Substitutions in an antibody Fv designed against a plasmid stabilization protein

The target was a plasmid stabilization system protein from Methylococcaceae: MKHYQIVILPDAEQDLEASYLYIKEDSPKNALNWYQEIYSKIQKLSSLPLRCPLAPENDYFEEEIRHLIVKNYRVLFTINNDMVYILHARHGHQQWIKPQPPTT

The starting Fv, with its heavy chain (HC) and light chain (LC) each numbered sequentially, was: VH: QVQLQQSGAELAKPGASVNLSCKASGYTNIFSLNHWVKQRPGQGLEWIGYIFIPIGVVSYNQQFKDKATLTADKSSSTAYMQLSRLTYEDSSVYYCARQDVRTDDEDDGIDVWGTGTTVTVSS VL: DVLMTQIPLSLPVSLGDQASISCRSSQNLEDLDGPAYLEWYLQKPGQSPKLLIYKASNRASGVPDRFSGSGSGTDFTLKISRVEAEDLGVYYCFQGLYLPYTFGSGTKLEIK

The predicted pose of the binder on its target:
């Protein structure tokens, strides 16, 4: 079975930080537990990431974007070679990510 | 065995800044909090804040928000606290301490403490 | 901020006595159906604080069984069944549920 390397990109890091801070406002303990759970689930994408379904955002992008659902959060990712790139982690009620110009 | 080694004593003038360091050895659990605690001579303990190591986000006690700046460098396993605009009331021992926050661990308190760094503010 | 009130502030004892220290919080320290996030620390003269009890009643690793914690909600107690010389120092309760985290004012355990 193929093993993938996980790379959490800057936008996803910012999303994780924002979500952590949001949860912490109500419960610092729940924020810590949430981070451990979502991080663990993300790391499990190192095996069988293709089992995750295509995300609705695929209609807006050329890449195959998949998502992993952890509680009420959607983790958006794409696969390239031996790498799983974590693009975003968004709350389930947030609007779908729309295309924006590449910054490189 | 996890140990925390704190930087040496600081002597500073009012209005200056000092930088304190806290190096962890013997442990690498990323799900941890690095706390800082103040103790004035002969007085009790005051919680300054912590940094959550995996994401580097700080939670401050409001009393210290404009006094202390907490950072960490994961590559060197070192936490830092800068104290700015020092006054005589900042003369204290400052402890760093580590808390393991894994949900499956029975030891869930602040179980590893540094030896403290004495800061003396004097004219 | 959660206020942590310790009683007494000073507790003179003879070696071998039982000692009892009270801590009251201004807010309930139980998170939903979870444990109380109340800890006890001992600071011996010239030393760093050392964790004794976490989650109100669990002894930390290496802590002798003469130390016991109890209580729930807002009222907590630390008991030492037979005080030894190494137990002397200042005891602090601490709440780790609500930010900012807060310590009690301390109880000095000292020889009569």
């Amino acid at each position: 079975m193929k093993h993938y390397q996980i790379v959490i990109l800057p936008d996803a890091e910012q999303d994780l930080e924002a979500s952590y801070l949001y949860i912490k406002e109500d419960s610092p303990k729940n924020a810590l537990n949430w981070y451990q759970e979502i991080y663990s689930k993300i790391q499990k994408l190192s095996s069988l990431p293709l089992r995750c379904p295509l995300a609705p955002e695929n209609d807006y992008f050329e890449e195959e974007i998949r998502h992993l659902i952890v509680k009420n959060y959607r983790v958006l990712f794409t696969i390239n070679n031996d790498m799983v790139y974590i693009l975003h982690a968004r709350h389930g009620h947030q609007q779908w990510i729309k295309p924006q110009p590449p910054t490189t | 065995q996890v140990q925390l080694q704190q930087s040496g004593a600081e002597l500073a003038k009012p209005g200056a800044s000092v930088n304190l360091s806290c190096k962890a050895s013997g442990y690498t659990n990323i799900f941890s909090l690095n706390h800082w605690v103040k103790q004035r001579p002969g007085q009790g303990l005051e919680w300054i804040g912590y940094i959550f190591i995996p994401i580097g986000v700080v939670s401050y006690n409001q009393q210290f928000k404009d006094k202390a700046t907490l950072t960490a460098d994961k590559s060197s396993s070192t936490a830092y606290m800068q104290l700015s605009r020092l006054t005589y009331e900042d003369s204290s021992v400052y402890y760093c301490a580590r808390q393991d926050v894994r949900t499956d661990d029975e030891d869930d308190g602040i179980d590893v403490w540094g030896t403290g760094t004495t800061v003396t503010v004097s004219s | 901020d959660v206020l942590m009130t310790q009683i007494p502030l000073s507790l003179p004892v003879s070696l071998g006595d039982q000692a009892s220290i009270s801590c009251r919080s201004s807010q309930n320290l139980e998170d939903l159906d979870g444990p109380a996030y109340l800890e006890w620390y001992l600071q011996k003269p010239g030393q760093s604080p050392k964790l004794l009890i976490y989650k109100a009643s669990n002894r930390a690793s290496g802590v002798p069984d003469r130390f016991s914690g109890s209580g729930s909600g807002t009222d907590f107690t630390l008991k030492i069944s037979r005080v030894e010389a190494e137990d002397l120092g200042v005891y602090y309760c601490f709440q780790g549920l609500y930010l900012p985290y807060t310590f009690g004012s301390g109880t000095k355990l000292e020889i009569k």

All structures and outcomes below reflect a computational prediction of the interface, not a laboratory measurement.

The first variant carried LC D31S in CDR-L1, where the aspartate grazed target S27, K29 and N30. It was expected to fall short of its parent, the starting design, in binding the target. The complex could not be modelled reliably, but the lost negative charge may have complemented target K29.

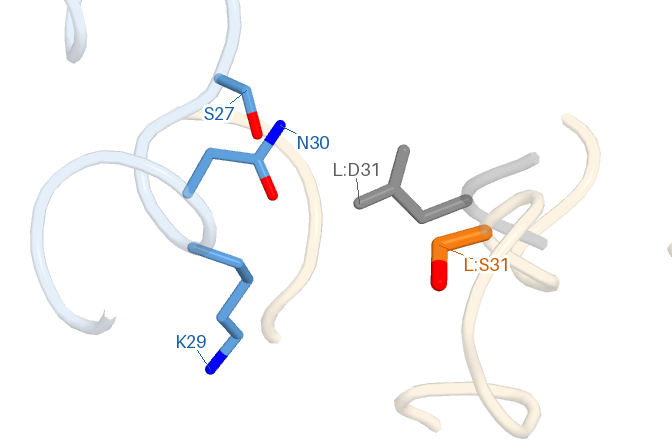
LC D31S beside target S27, K29 and N30, with the old side chain in gray, the new one in orange and target residues in blue. In every panel, a dashed line is a polar contact in that particular model; a bond that most other predictions lack is treated as absent in the text.

HC F52V replaced a CDR-H2 ring that rested against target Y20, L32 and Y35. The substitution made predicted binding weaker. No dependable binding geometry emerged, and valine was probably too short to fill this hydrophobic patch.

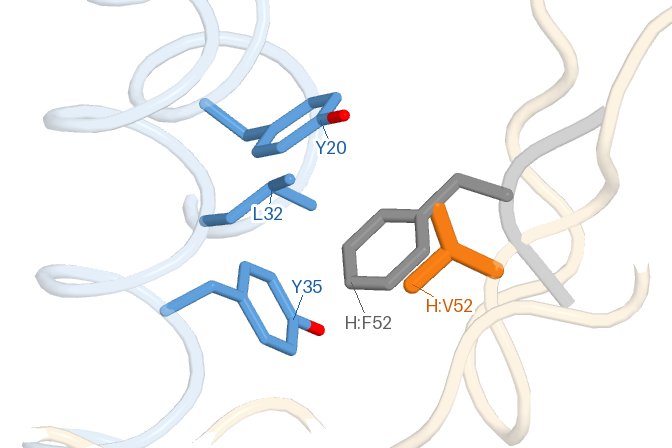
HC F52V with target Y20, L32 and Y35.

HC R102H altered a CDR-H3 arginine in marginal contact with target Q36. With histidine swapped in, the Fv ended up a weaker predicted binder. Its placement was uncertain, and the arginine's slight contact did not explain the loss.

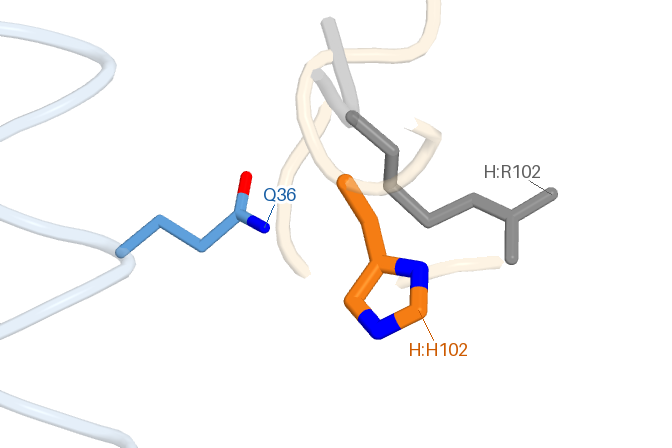
HC R102H near target Q36.

HC S59R changed a CDR-H2 serine that hydrogen-bonded to target K24. Given this substitution, the variant was expected to bind less well than the parent. It had no well-defined position on the target, plausibly because a bulky cation had replaced the lysine's small bonding partner.

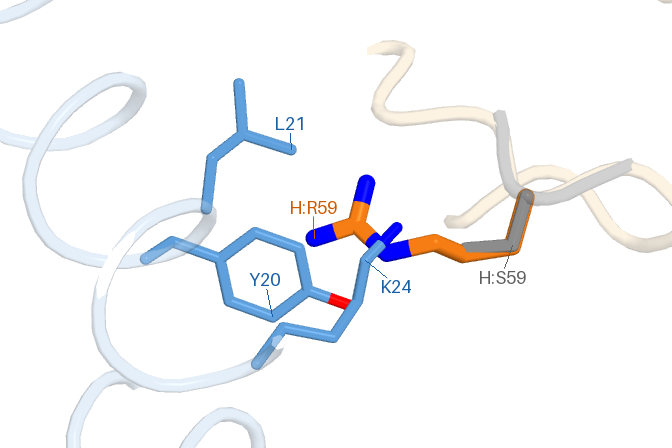
HC S59R, overlaid on the parent's pose, with target Y20, L21 and K24.

LC Y37H exchanged a CDR-L1 tyrosine that lay against target K29. The change weakened computed binding. The new contacts could not be assigned with confidence, though histidine may have been a poorer partner for the positively charged lysine.

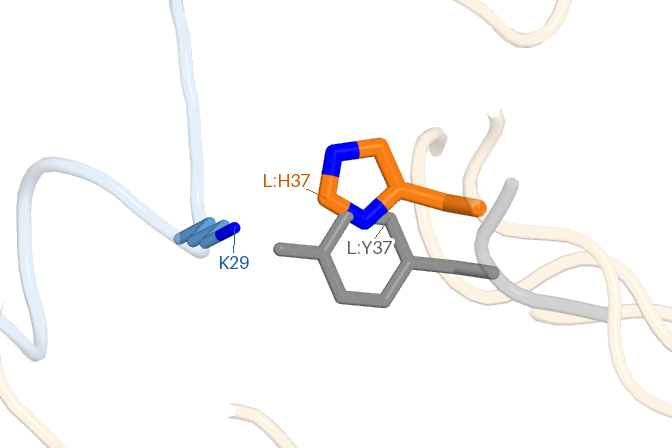
LC Y37H beside target K29.

HC F31M replaced a CDR-H1 phenylalanine nestled among target Y35, Q36 and Y39. With methionine in place, the Fv became a far stronger predicted binder and was carried forward as the parent. Methionine met the same target residues, while LC L99 lost its contact with target K24. The flexible side chain probably fitted this helical surface better than the rigid ring.

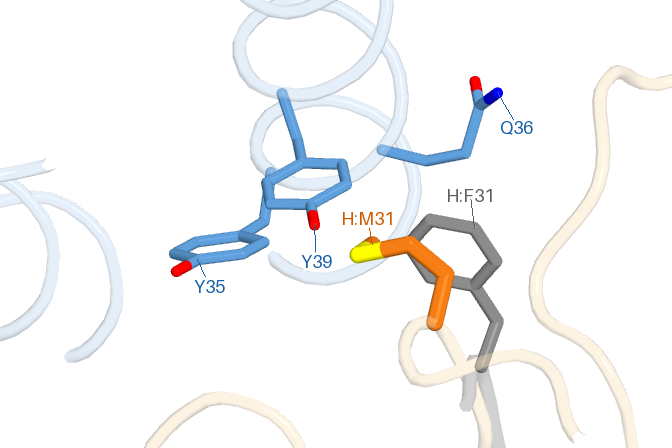
HC F31M with target Y35, Q36 and Y39.

HC I55E introduced a charge in CDR-H2, where isoleucine leaned on target Y20 and Y35. The variant was expected to fall far short of the parent in binding. It could not be placed reliably, consistent with the cost of burying a carboxylate against aromatic rings.

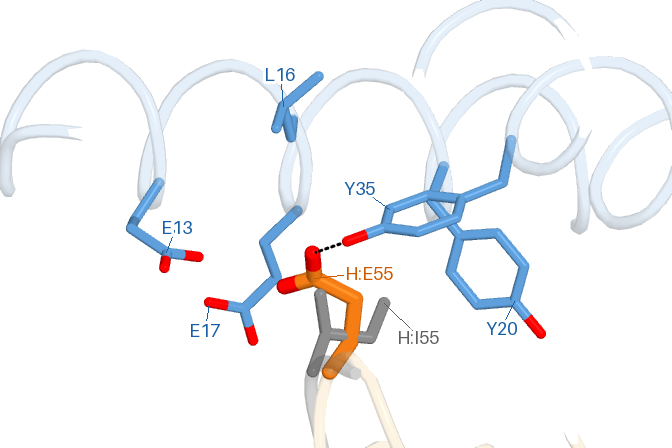
HC I55E with target E13, L16, E17, Y20 and Y35.

HC Y50F removed the hydroxyl from a CDR-H2 tyrosine that brushed target Y20, P28 and L32. This made little difference to predicted binding, and the parent was retained. Phenylalanine kept only a light contact with target Y20, suggesting that the hydroxyl contributed little.

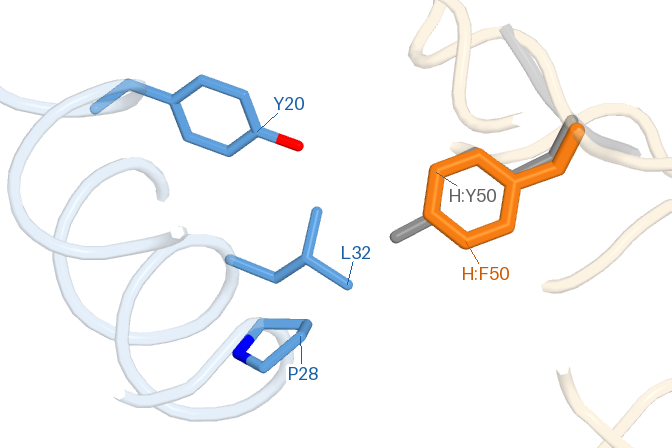
HC Y50F near target Y20, P28 and L32.

LC G96N added a side chain in CDR-L3, where glycine only just reached target K29. With asparagine swapped in, the Fv ended up a stronger predicted binder and became the parent. The position now formed a backbone hydrogen bond with target K29. Asparagine, being less flexible than glycine, may have steadied the loop in a shape suited to that bond.

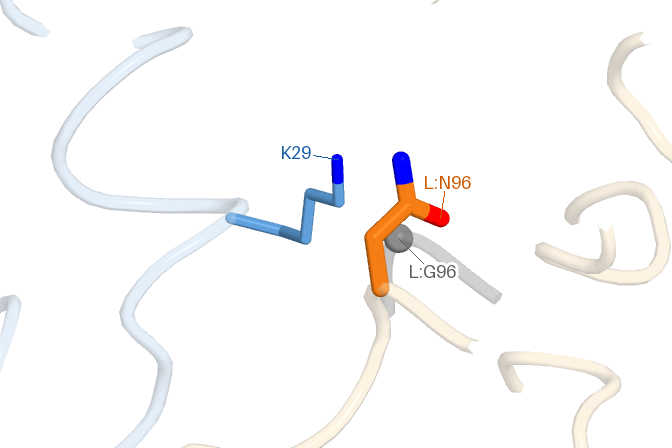
LC G96N beside target K29.

HC S59R was tried again on this parent, in which the serine still hydrogen-bonded to target K24. The variant was expected to bind far more weakly than the parent. Again no trustworthy complex was obtained, and the likely causes remained loss of the bond and repulsion between arginine and lysine.

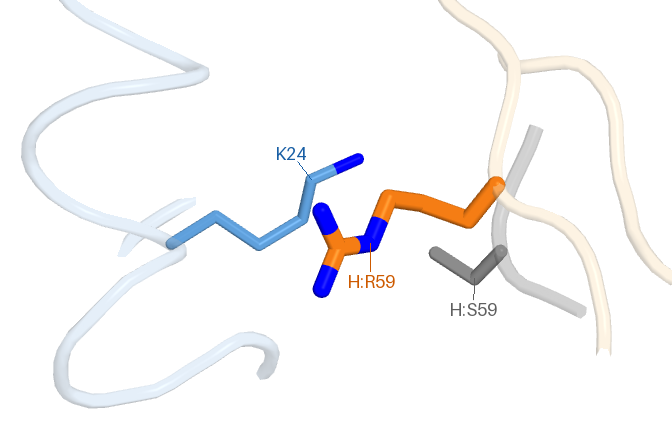
HC S59R beside target K24.

HC F52L put leucine in place of the ring that contacted target Y20, L32 and Y35. It made modelled binding much weaker, and the bound arrangement was unresolved. Since valine had also lost ground here, hydrophobicity alone seemed insufficient, and the patch probably favored a broad aromatic face.

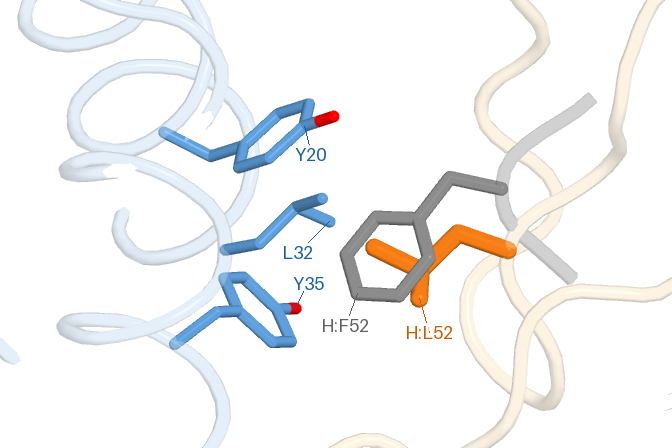
HC F52L with target Y20, L32 and Y35.

HC M31F restored the original residue where methionine sat against target Y35, Q36 and Y39. With phenylalanine back, the Fv ended up a far weaker predicted binder. Although its contacts could not be established, the reversal supported a preference for methionine that persisted alongside LC N96.

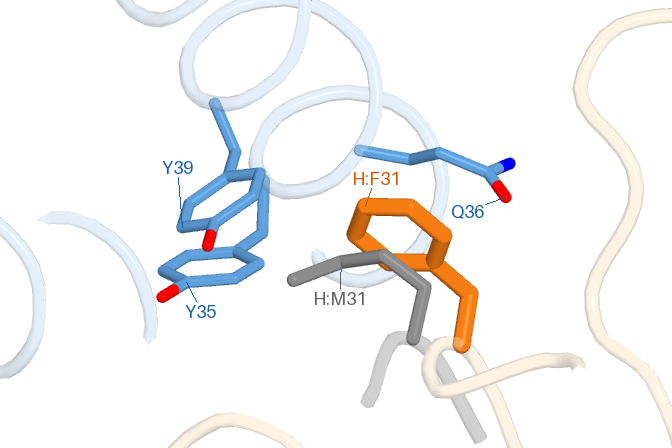
HC M31F with target Y35, Q36 and Y39.

HC V101M lengthened a CDR-H3 side chain that pressed against target L32 and Q36. Given this substitution, the variant was expected to surpass the parent in binding, and it became the new parent. Methionine engaged the same residues, so the gain may have come from a closer fit of the longer, unbranched chain.

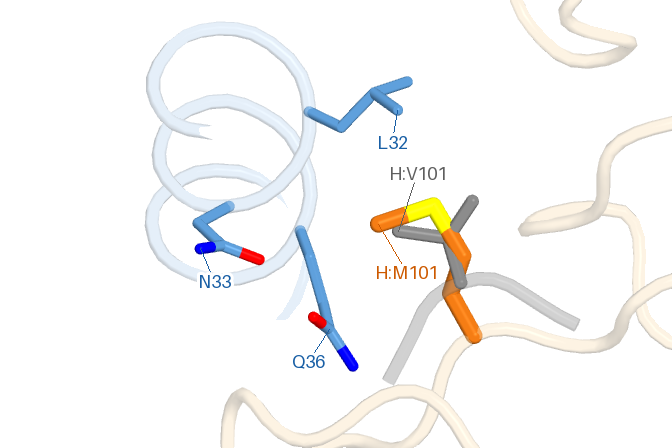
HC V101M with target L32, N33 and Q36.

LC D33Y changed a CDR-L1 aspartate that had no consistent contact with the target. It left predicted binding about the same and was not kept. Tyrosine found no lasting partner either, suggesting that the position lay outside the working interface.

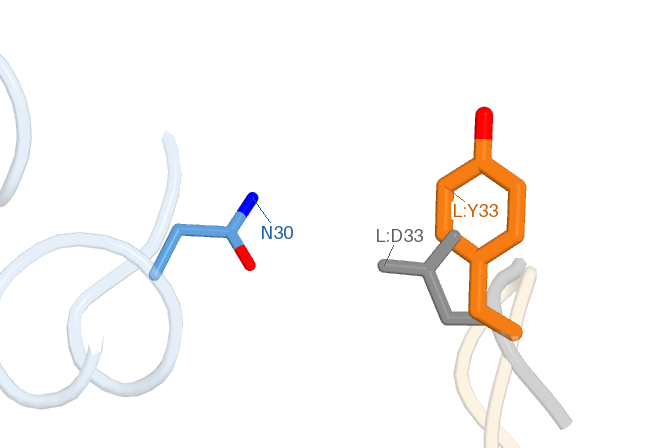
LC D33Y near target N30.

HC V57D placed an acid in CDR-H2, where valine contacted target E17, Y20 and L21. With aspartate swapped in, the Fv became a stronger predicted binder and was adopted as the parent. Aspartate stayed against target Y20, hydrogen-bonded to it and formed a salt bridge with target K24, while LC L97 gained a contact with target K29. These interactions probably outweighed the packing lost at target E17 and L21.

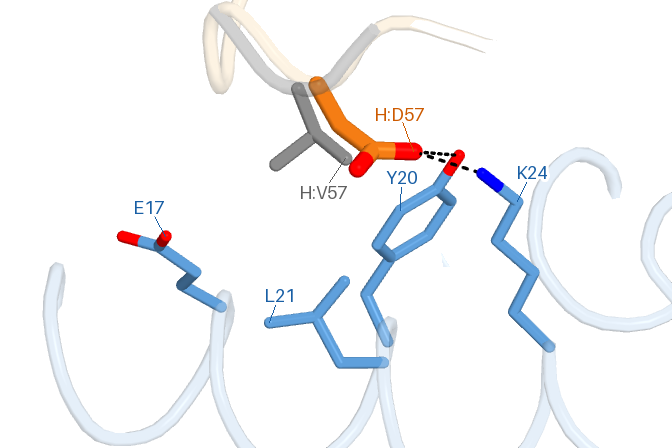
HC V57D with target E17, Y20, L21 and K24.

LC Y37N substituted a small amide for the ring lying along target K29. The variant was expected to roughly equal the parent in binding and was not carried forward. Asparagine hydrogen-bonded to target K29, which may have offset the lost packing in a way that histidine had not.

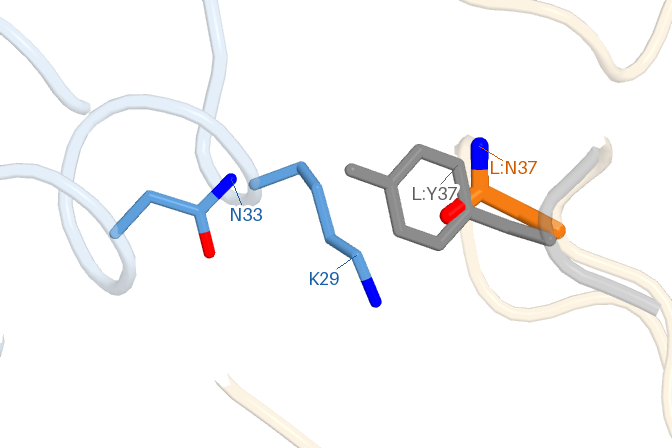
LC Y37N with target K29 and N33.

LC D33Y was retested on the current parent, where the aspartate still lacked a stable target contact. Once more it made no appreciable difference to computed binding, and the parent stood. Tyrosine remained unengaged, as would be expected of a peripheral position.

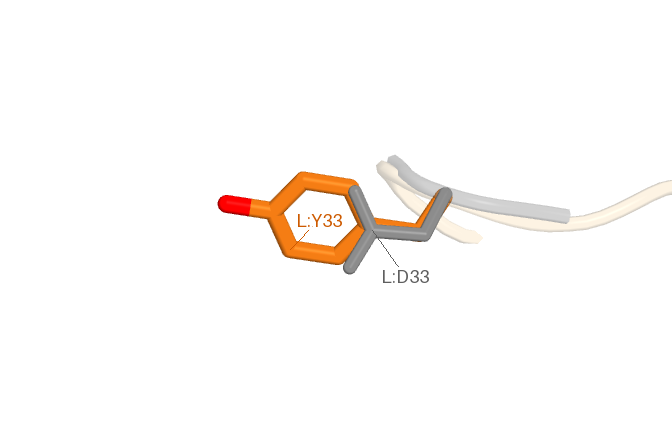
LC D33Y, with no target residue close enough to be drawn.

The best design combined HC F31M/V57D/V101M with LC G96N and was predicted to bind far better than the starting Fv, through a confidently modelled interface. Its sequence was: VH: QVQLQQSGAELAKPGASVNLSCKASGYTNIMSLNHWVKQRPGQGLEWIGYIFIPIGDVSYNQQFKDKATLTADKSSSTAYMQLSRLTYEDSSVYYCARQDMRTDDEDDGIDVWGTGTTVTVSS VL: DVLMTQIPLSLPVSLGDQASISCRSSQNLEDLDGPAYLEWYLQKPGQSPKLLIYKASNRASGVPDRFSGSGSGTDFTLKISRVEAEDLGVYYCFQNLYLPYTFGSGTKLEIK

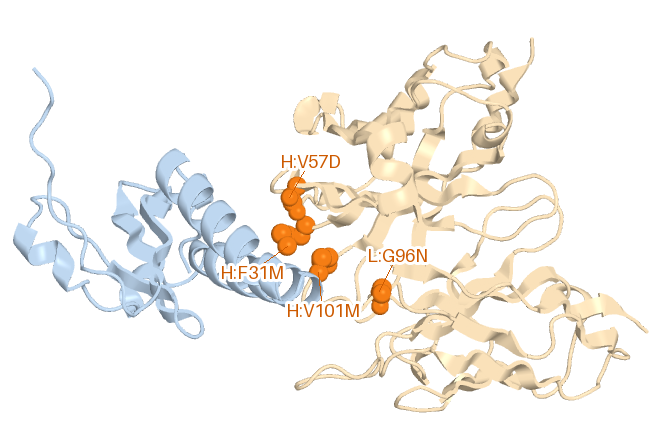
The final complex, with the target in pale blue, the Fv in pale orange and the side chains that differ from the start as orange spheres.

Taken together, the predictions favored a binder that covered the hydrophobic patch formed by Y20, L32, Y35 and Y39 on the target's helices with side chains of suitable shape. The heavy chain carried this part of the interface. Methionine was preferred over phenylalanine at HC 31 and over valine at HC 101, in both cases without a change of packing partners. HC 52 instead favored its aromatic ring over the smaller aliphatic residues tried, and HC 55 favored nonpolar isoleucine over glutamate. HC I30, L33 and P54 added to the packing but were never varied.

Around that patch, the predictions favored polar partners for the target's lysines. Target K24 was best served by an acid at HC 57 and a small hydrogen-bonding residue at HC 59. Target K29 was best served by asparagine at LC 96, with its backbone hydrogen bond, and by either tyrosine or asparagine at LC 37. The value of a negative charge therefore appeared to depend on its location, helping where it reached a lysine and hurting among the tyrosines. HC 50 tolerated phenylalanine, and LC 33 tolerated tyrosine.

The changes to avoid, according to the predictions, were arginine at HC 59, an acid at HC 55, loss of the ring at HC 52, a return to phenylalanine at HC 31 and histidine at LC 37. LC D31S and HC R102H were also disfavored, so slight contact with the target did not mean that a residue could be replaced freely.